A nanobody against UPF0310 protein C4N9_14525

The starting nanobody sat across a helix near the C-terminus of its target, the UPF0310 protein C4N9_14525 from Pseudomonadota. CDR2 reached onto the adjoining strands, CDR3 lay between that helix and a neighboring one, and the framework met the target's N-terminus. All structures and changes in binding described here came from computation, not experiment.

Target sequence: MSVRNWIAVASADHVAKGRQGGFMQVNHGKEAPLRRLRPGDVVAYYSPRQQMRGGEPRQAFTALGVVADGPIYRGEMGNGDTAHRRDVTWQATQDAPIRPLLAHLSFGGPHWGAPFRYGLFEITAEDMAVIADAMRPA

Starting nanobody, numbered sequentially rather than by an antibody scheme: QVQLVESGGGLVQPGGSLRLSCAASGFPISGSSNNWYRQVPGQGLEWVTSIYLPPLKIYADSVKGRFTVSRDNPKSTVSLQMNSLKPEDTGVYYCMAIIRERGFTKHWGQGTQVTVSS

Backbone model:
Amino acid sequence: MSVRNWIAVASADHVAKGRQGGFMQVNHGKEAPLRRLRPGDVVAYYSPRQQMRGGEPRQAFTALGVVADGPIYRGEMGNGDTAHRRDVTWQATQDAPIRPLLAHLSFGGPHWGAPFRYGLFEITAEDMAVIADAMRPA
Amino acid sequence: QVQLVESGGGLVQPGGSLRLSCAASGFPISGSSNNWYRQVPGQGLEWVTSIYLPPLKIYADSVKGRFTVSRDNPKSTVSLQMNSLKPEDTGVYYCMAIIRERGFTKHWGQGTQVTVSS
């Protein structure tokens, strides 16, 4: 089975919580998308906004990590509901705006935003290399 | 000018090993992602492995557990250790770097031939 590369979508504030807690969530805590991931897969978070509602635009990659060993589990959302999570080993990175990268990404054409609507989609190793280089700390 | 030069290819029997090297000049190798591809007869260009941010390494399924990629920043080289070689590993192996400071330009070596045959 191949190791795969993924873009996941969440607001920057939610990404920050996942980075602090060593986990990821997608699609507001749904389980089914997380079942597509395997330990060792590489994930880059894209954040369209700083906050889920009413926040400033961000339009940047805000985290990069590797899906850790272990199961999907339920985490507390603080309102009595639970969200599904996978643990991730997050790397030290800097945020990287997406617009300067679009010319170098295979999905970077005029409709580049379309796959982001799914909240989790697979990309090529070449595309991930571009994203990872952009996110490398100074 | 950016230059990448592969070496270490050759003829080897099935089950054997080879170590490929990619010498980089004209840019800091630590400032790039480093990638190996191969041109397999009849199949086009196939991704083999990448080094993203340290120590993040990723491998194609067909080589996982048999190949190991490494980078030596002081020597400006990327290496590919290939063990348990199979005839289907036969091809021309290319290293490629993506350099952020040059606008994410892709730079390819000229390739080194690997032939796995009895």
């Amino acid at each position: 089975m191949s190791v795969r590369n993924w873009i996941a979508v969440a607001s920057a504030d939610h990404v920050a919580k996942g980075r602090q807690g060593g986990f990821m969530q997608v699609n507001h805590g749904k389980e089914a998308p997380l079942r597509r991931l395997r330990p060792g897969d590489v994930v880059a978070y894209y954040s369209p906004r700083q906050q889920m509602r009413g926040g400033e635009p961000r339009q940047a990659f805000t985290a990069l990590g590797v899906v850790a060993d272990g199961p999907i589990y339920r985490g507390e959302m603080g309102n009595g509901d639970t969200a599904h999570r996978r643990d991730v080993t997050w790397q030290a990175t800097q945020d990287a705006p997406i617009r300067p990268l679009l010319a170098h990404l295979s999905f970077g054409g005029p409709h580049w935003g379309a796959p982001f609507r799914y909240g989790l989609f697979e990309i090529t190793a070449e595309d991930m290399a571009v994203i990872a280089d952009a996110m490398r700390p100074a | 000018q950016v230059q990448l030069v592969e070496s270490g290819g050759g003829l080897v029997q099935p089950g054997g090993s080879l170590r490929l090297s990619c010498a980089a000049s004209g840019f800091p190798i630590s400032g790039s992602s480093n990638n190996w591809y191969r041109q397999v007869p009849g199949q086009g260009l196939e991704w083999v492995t990448s080094i993203y941010l340290p120590p993040l390494k990723i491998y194609a399924d067909s080589v996982k557990g048999r190949f190991t990629v490494s980078r030596d920043n002081p020597k400006s080289t990327v290496s590919l250790q290939m063990n348990s070689l199979k005839p289907e590993d036969t091809g021309v192996y290319y290293c490629m770097a993506i350099i952020r400071e040059r606008g994410f330009t892709k730079h390819w070596g000229q390739g080194t031939q690997v032939t796995v045959s009895s």

The first mutant was S33K+R100E. In CDR1, S33 had touched target A129 and hydrogen-bonded through its backbone to D133; in CDR3, R100 had bonded to the backbone of target D133 and R136. The pair was predicted to be highly detrimental to binding, and no reliable pose emerged. Lysine may have crowded the helix, or glutamate may have been repelled by D133.

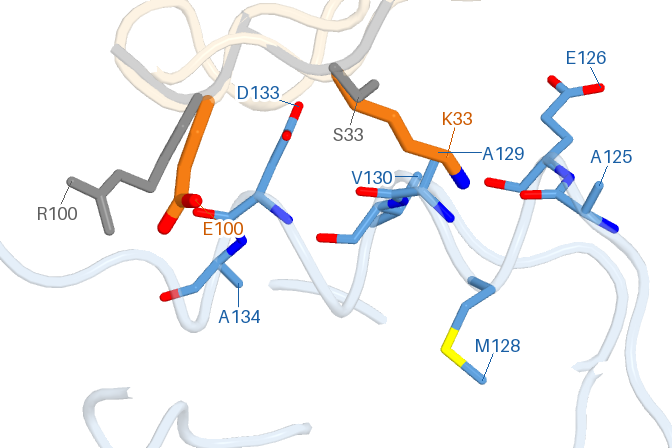
S33K+R100E laid onto the earlier pose near target A129 and D133, with old side chains gray, new ones orange and target residues blue. Here and below, any dashes link polar atoms that lie close in one sampled model; the text counts only contacts that most of the models share.

I58L+R100N changed the same arginine along with CDR2's I58, which had packed against target V3 and V42. This variant was predicted to bind far worse. Its placement was uncertain, and although asparagine lacks arginine's reach and charge, either replacement could have been responsible.

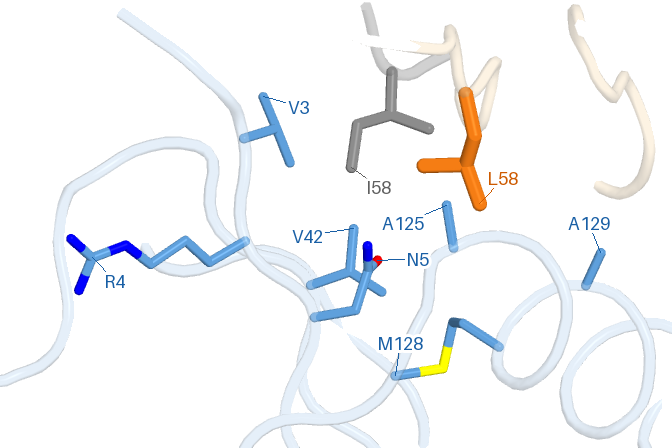
I58L beside target V3 and V42.

R100Y altered only the arginine lying against target D133. It was computed to be unfavorable for binding and gave no convincing pose. A neutral ring probably could not reproduce the way a flexible, positive side chain donates hydrogen bonds to backbone carbonyls at a helix end.

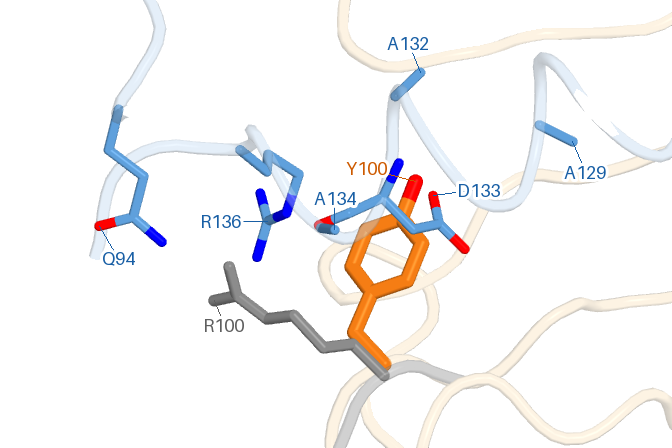
R100Y laid onto the earlier pose near target D133 and R136.

R100T+F104I also replaced CDR3's F104, which had nestled among target L101, H104, V130, D133 and A134. Relative to the parent sequence, this was likely detrimental to binding. The complex was again poorly defined; losing the arginine, the aromatic ring or both could explain it.

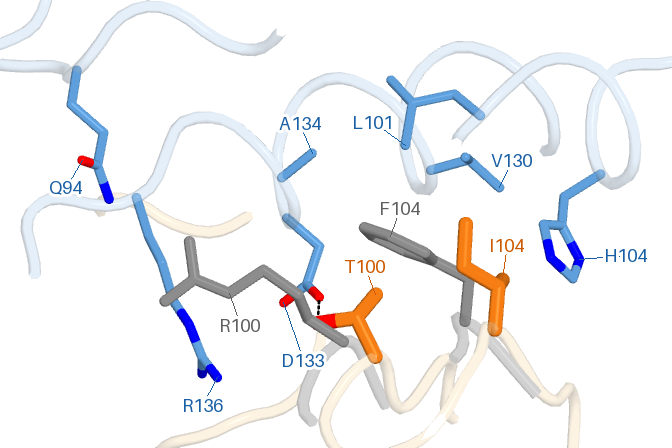
R100T+F104I near target L101, H104, V130 and D133.

L56I reshaped a CDR2 side chain that had rested on V42 and V66 of the target's strands. The variant was predicted to bind far better and became the parent sequence. I56 now packed on target L64, V66 and Q91, while binder S33 gained a bond to the A129 backbone and binder I98 packed on A129. Branching closer to the backbone perhaps suited this greasy surface and seated the neighboring loops better.

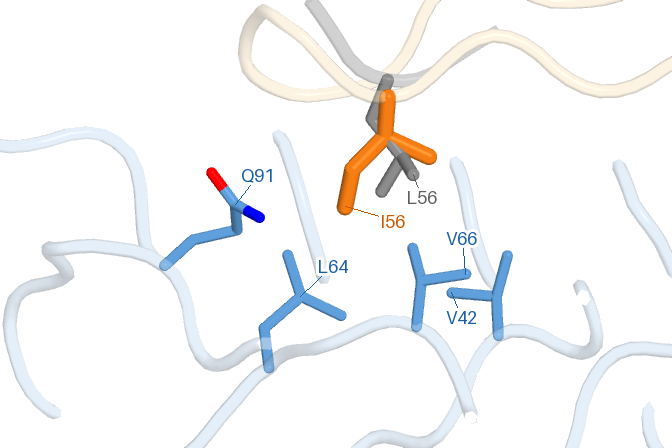
L56I among target V42, L64, V66 and Q91.

F104Y+K106R changed the CDR3 ring between the helices and the lysine paired with target E126. The combination was predicted to favor binding and was carried forward. Y104 kept the same neighbors, while R106 preserved the salt bridge and added a hydrogen bond to the backbone of target H104. Arginine's extra donors offer a plausible explanation, though neither replacement was tested alone.

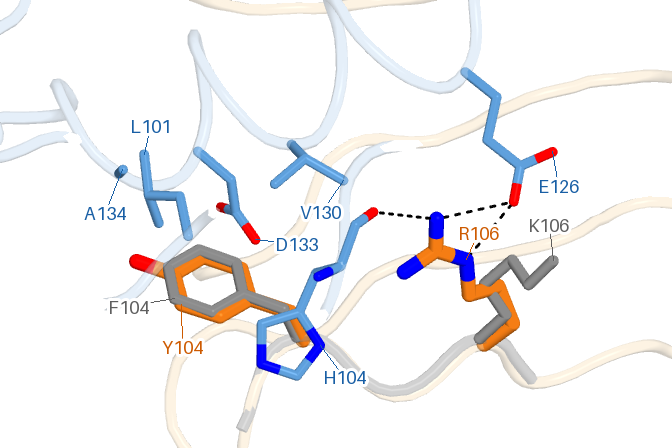
F104Y+K106R with target L101, H104, E126 and V130.

G31D added an acid to CDR1, where glycine had made a backbone hydrogen bond to target R136. It was likely neutral for binding, and the parent sequence stayed. The backbone bond, which needs no particular side chain, survived; a new salt bridge from binder E101 to R136 brought no evident benefit.

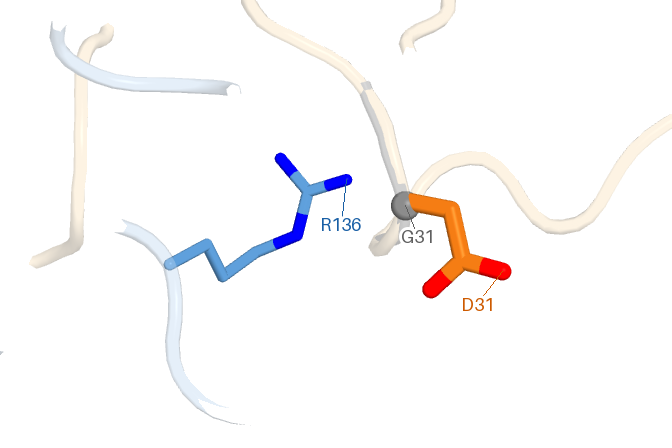
G31D beside target R136.

I56V+G103D trimmed the isoleucine on target L64, V66 and Q91 and replaced a CDR3 glycine whose backbone bonded to target H104. The variant was expected to bind about as well and was not kept. V56 lost L64, while D103 added a side-chain bond to H104. These effects may have cancelled, or both may have been small.

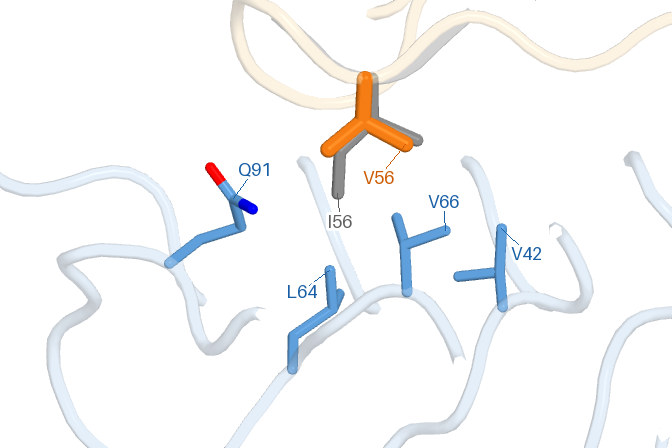
I56V near target L64, V66 and Q91.

S50F+I56V combined the same trimming with a replacement at CDR2's S50, which had only grazed target A125. This was predicted to be very unfavorable for binding, with no dependable pose. Since valine had been tolerated in the previous pairing, suspicion fell on phenylalanine, probably too bulky so near the helix.

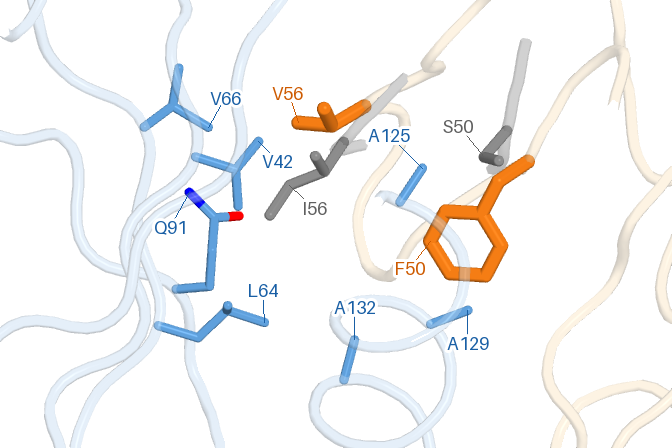
S50F+I56V near target A125, A129 and V66.

S32H+P54H changed two peripheral residues: S32 in CDR1 had brushed target D133 and R136, and P54 in CDR2 had brushed Q91. The pair was likely beneficial for binding and became the parent sequence. H32 hydrogen-bonded to D133 and R136 and packed on the latter, whereas H54 remained marginal. Binder Y37 gained a bond to target E126, although binder G31 and Y52 lost theirs to R136 and N5. Histidine can both donate and accept hydrogen bonds, making H32 the likelier, though unproven, contributor.

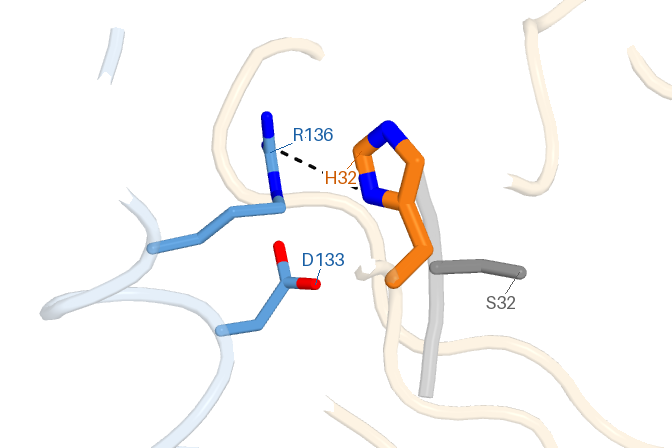
S32H with target D133 and R136.

G31D+E101R replaced the glycine, now only skirting target D133 and R136, and the CDR3 glutamate that lay near D133 and formed a salt bridge with R136. The variant was predicted to bind far worse. R101 found no stable partner, and binder H32 lost its hold on both target residues. Charge reversal beside R136 was a likely cause, but G31D had been tolerated only before H32 arrived next door.

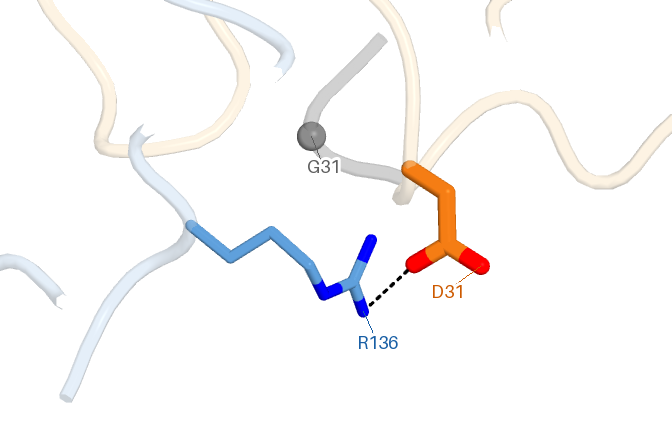
G31D near target R136, with the old binder laid onto the new pose.

R100Y+G103A changed the arginine, by now bonded to the backbone of target D133, A134 and R136, and the glycine bonded to target H104. It was computed to be strongly unfavorable for binding, and no trustworthy pose was found. This agreed with R100Y alone, while alanine's share remained unclear.

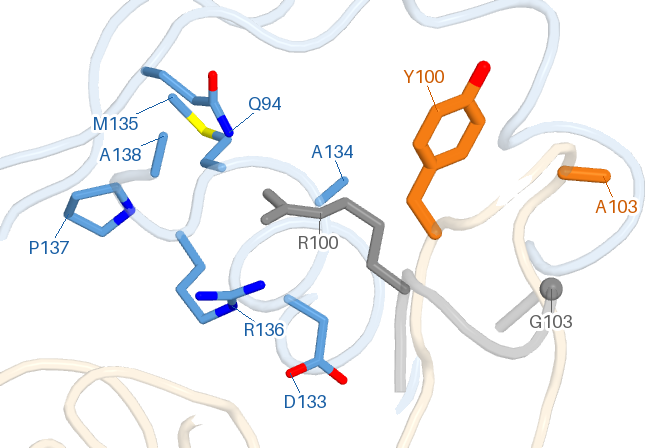
R100Y+G103A near target D133, A134 and R136.

Y52I removed the CDR2 ring lying over target A129 and A132. Relative to the parent sequence, it was likely detrimental to binding. I52 touched V42 and A129 and made a backbone bond to R136, but binder H32 lost its bond to D133 and binder L53 left L64. A flat ring probably covered the helix's small alanines better.

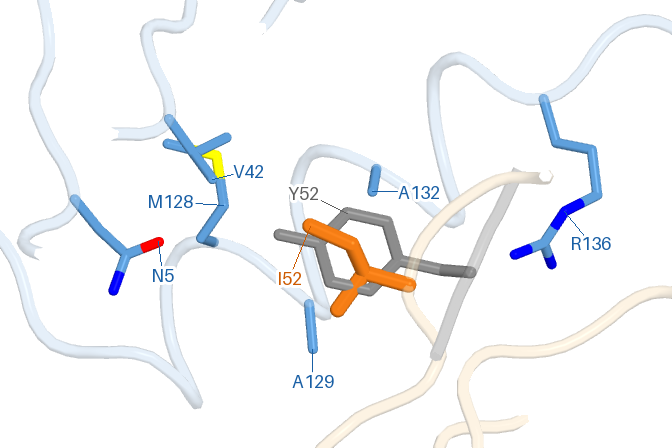
Y52I near target V42, A129 and A132.

S30G+I58L changed a CDR1 serine at the fringe of target R136 and the isoleucine packed on target V3. This variant was predicted to bind worse. G30 made no lasting contact, and L58 shifted to V42. Losing V3 or loosening CDR1 might each have contributed.

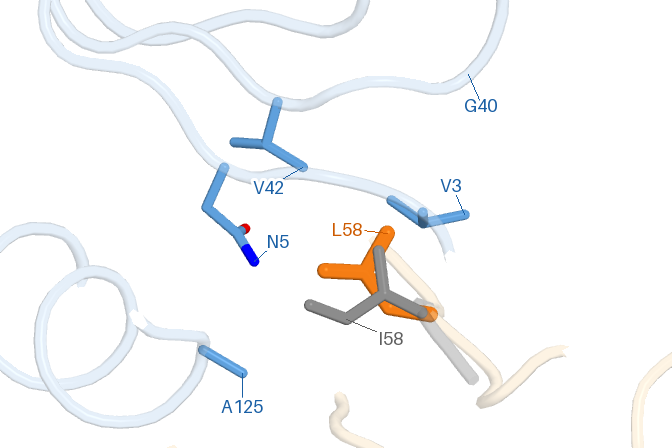
I58L between target V3 and V42.

Y52R put a charge in place of the ring on target A129 and A132. It was predicted to be very unfavorable for binding and left the pose unresolved. This nonpolar patch presumably offered little compensation for burying arginine.

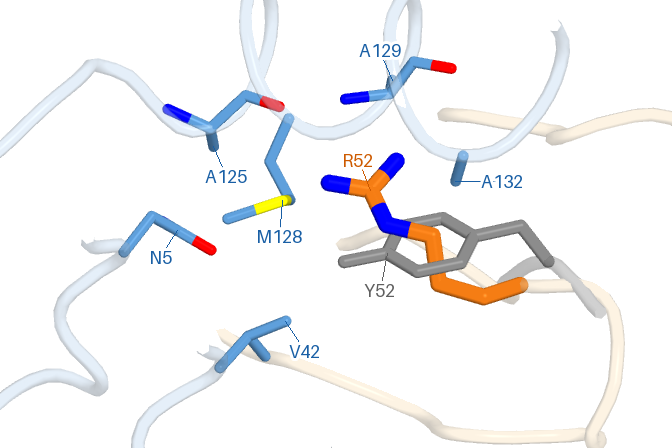
Y52R laid onto the earlier pose near target A129 and A132.

Y52I+I58L changed both the ring on those alanines and the isoleucine on target V3. The pair was likely highly detrimental to binding. I52 kept the alanines, but L58 moved to target A125 and M128, and binder H32 and D61 lost bonds to D133 and S2. The drop exceeded that of Y52I alone, suggesting that leucine at 58 carried its own cost.

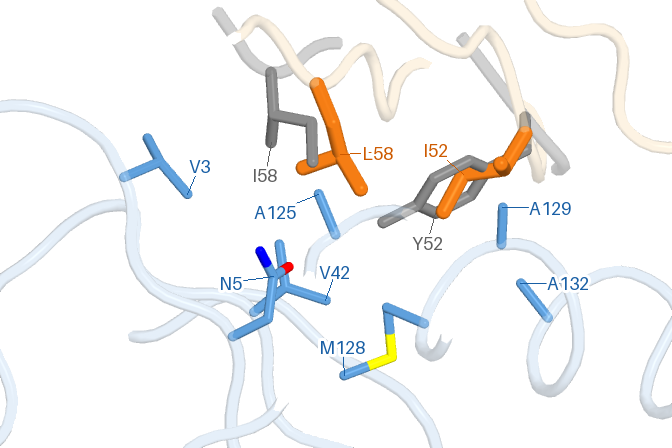
Y52I+I58L near target V3, A125, M128 and A129.

Y59F removed a hydroxyl from a CDR2 residue that scarcely reached target S2 and V3. The variant was expected to bind about as well and was not adopted. F59 stayed peripheral, so the hydroxyl probably mattered little; binder Y52 gained contacts while S33, Y37 and I98 lost some.

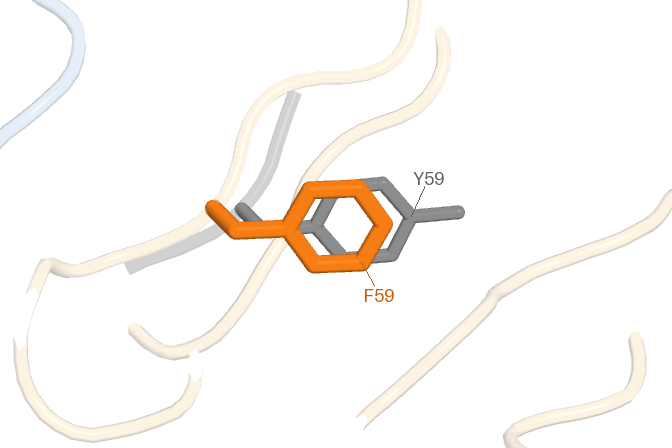
Y59F, with no target residue close enough to be drawn.

G31P+I56P introduced prolines at the glycine near target R136 and the isoleucine on target V66 and Q91. This was computed to be strongly unfavorable for binding. P56 kept those neighbors and P31 made a backbone bond to R136, but binder H32 lost its packing there, and S33 and Y37 lost bonds to D133 and E126. Either proline may have strained its loop.

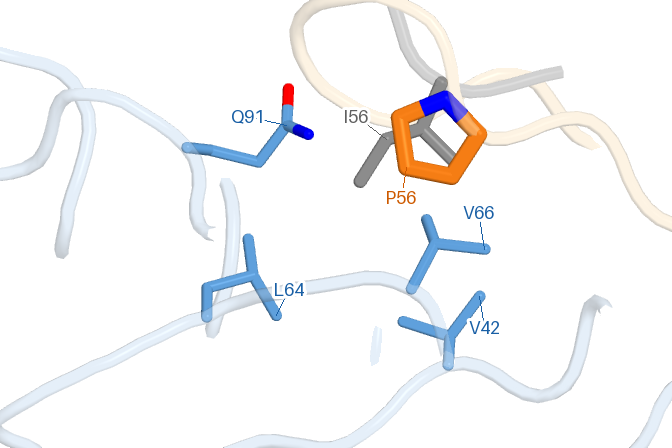
I56P near target V66 and Q91.

The best design overall carried S32H+P54H+L56I+F104Y+K106R. It was predicted to bind far better than the start, with a confidently modelled interface.

Its sequence: QVQLVESGGGLVQPGGSLRLSCAASGFPISGHSNNWYRQVPGQGLEWVTSIYLHPIKIYADSVKGRFTVSRDNPKSTVSLQMNSLKPEDTGVYYCMAIIRERGYTRHWGQGTQVTVSS

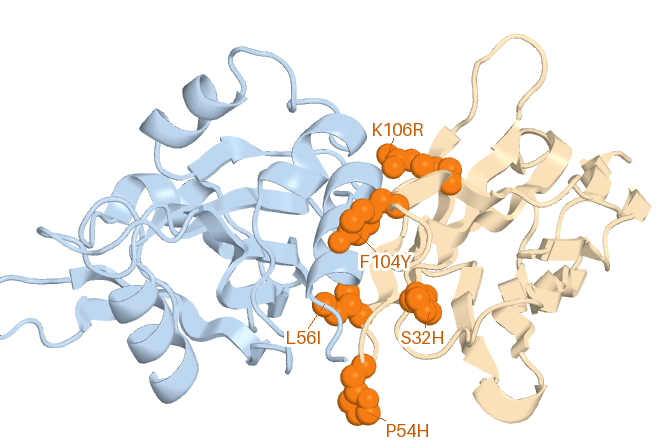
The final complex, with the target pale blue, the binder pale orange and side chains that differ from the start as orange spheres.

For this target, the predictions favored nonpolar packing in CDR2: tyrosine at binder position 52 over target A129 and A132, isoleucine at 56 on V66 and Q91, and isoleucine at 58 against V3. Around target D133 and R136 they favored polar partners, most clearly R100, with H32 and E101 supported only by paired replacements. An aromatic residue at binder 104 between the helices, together with arginine at 106 facing target E126, completed the preferred interface. They argued against replacing R100 or Y52 and, less cleanly, against leucine at 58, bulk at 50, lysine at 33, a positive charge at 101 and paired prolines at 31 and 56.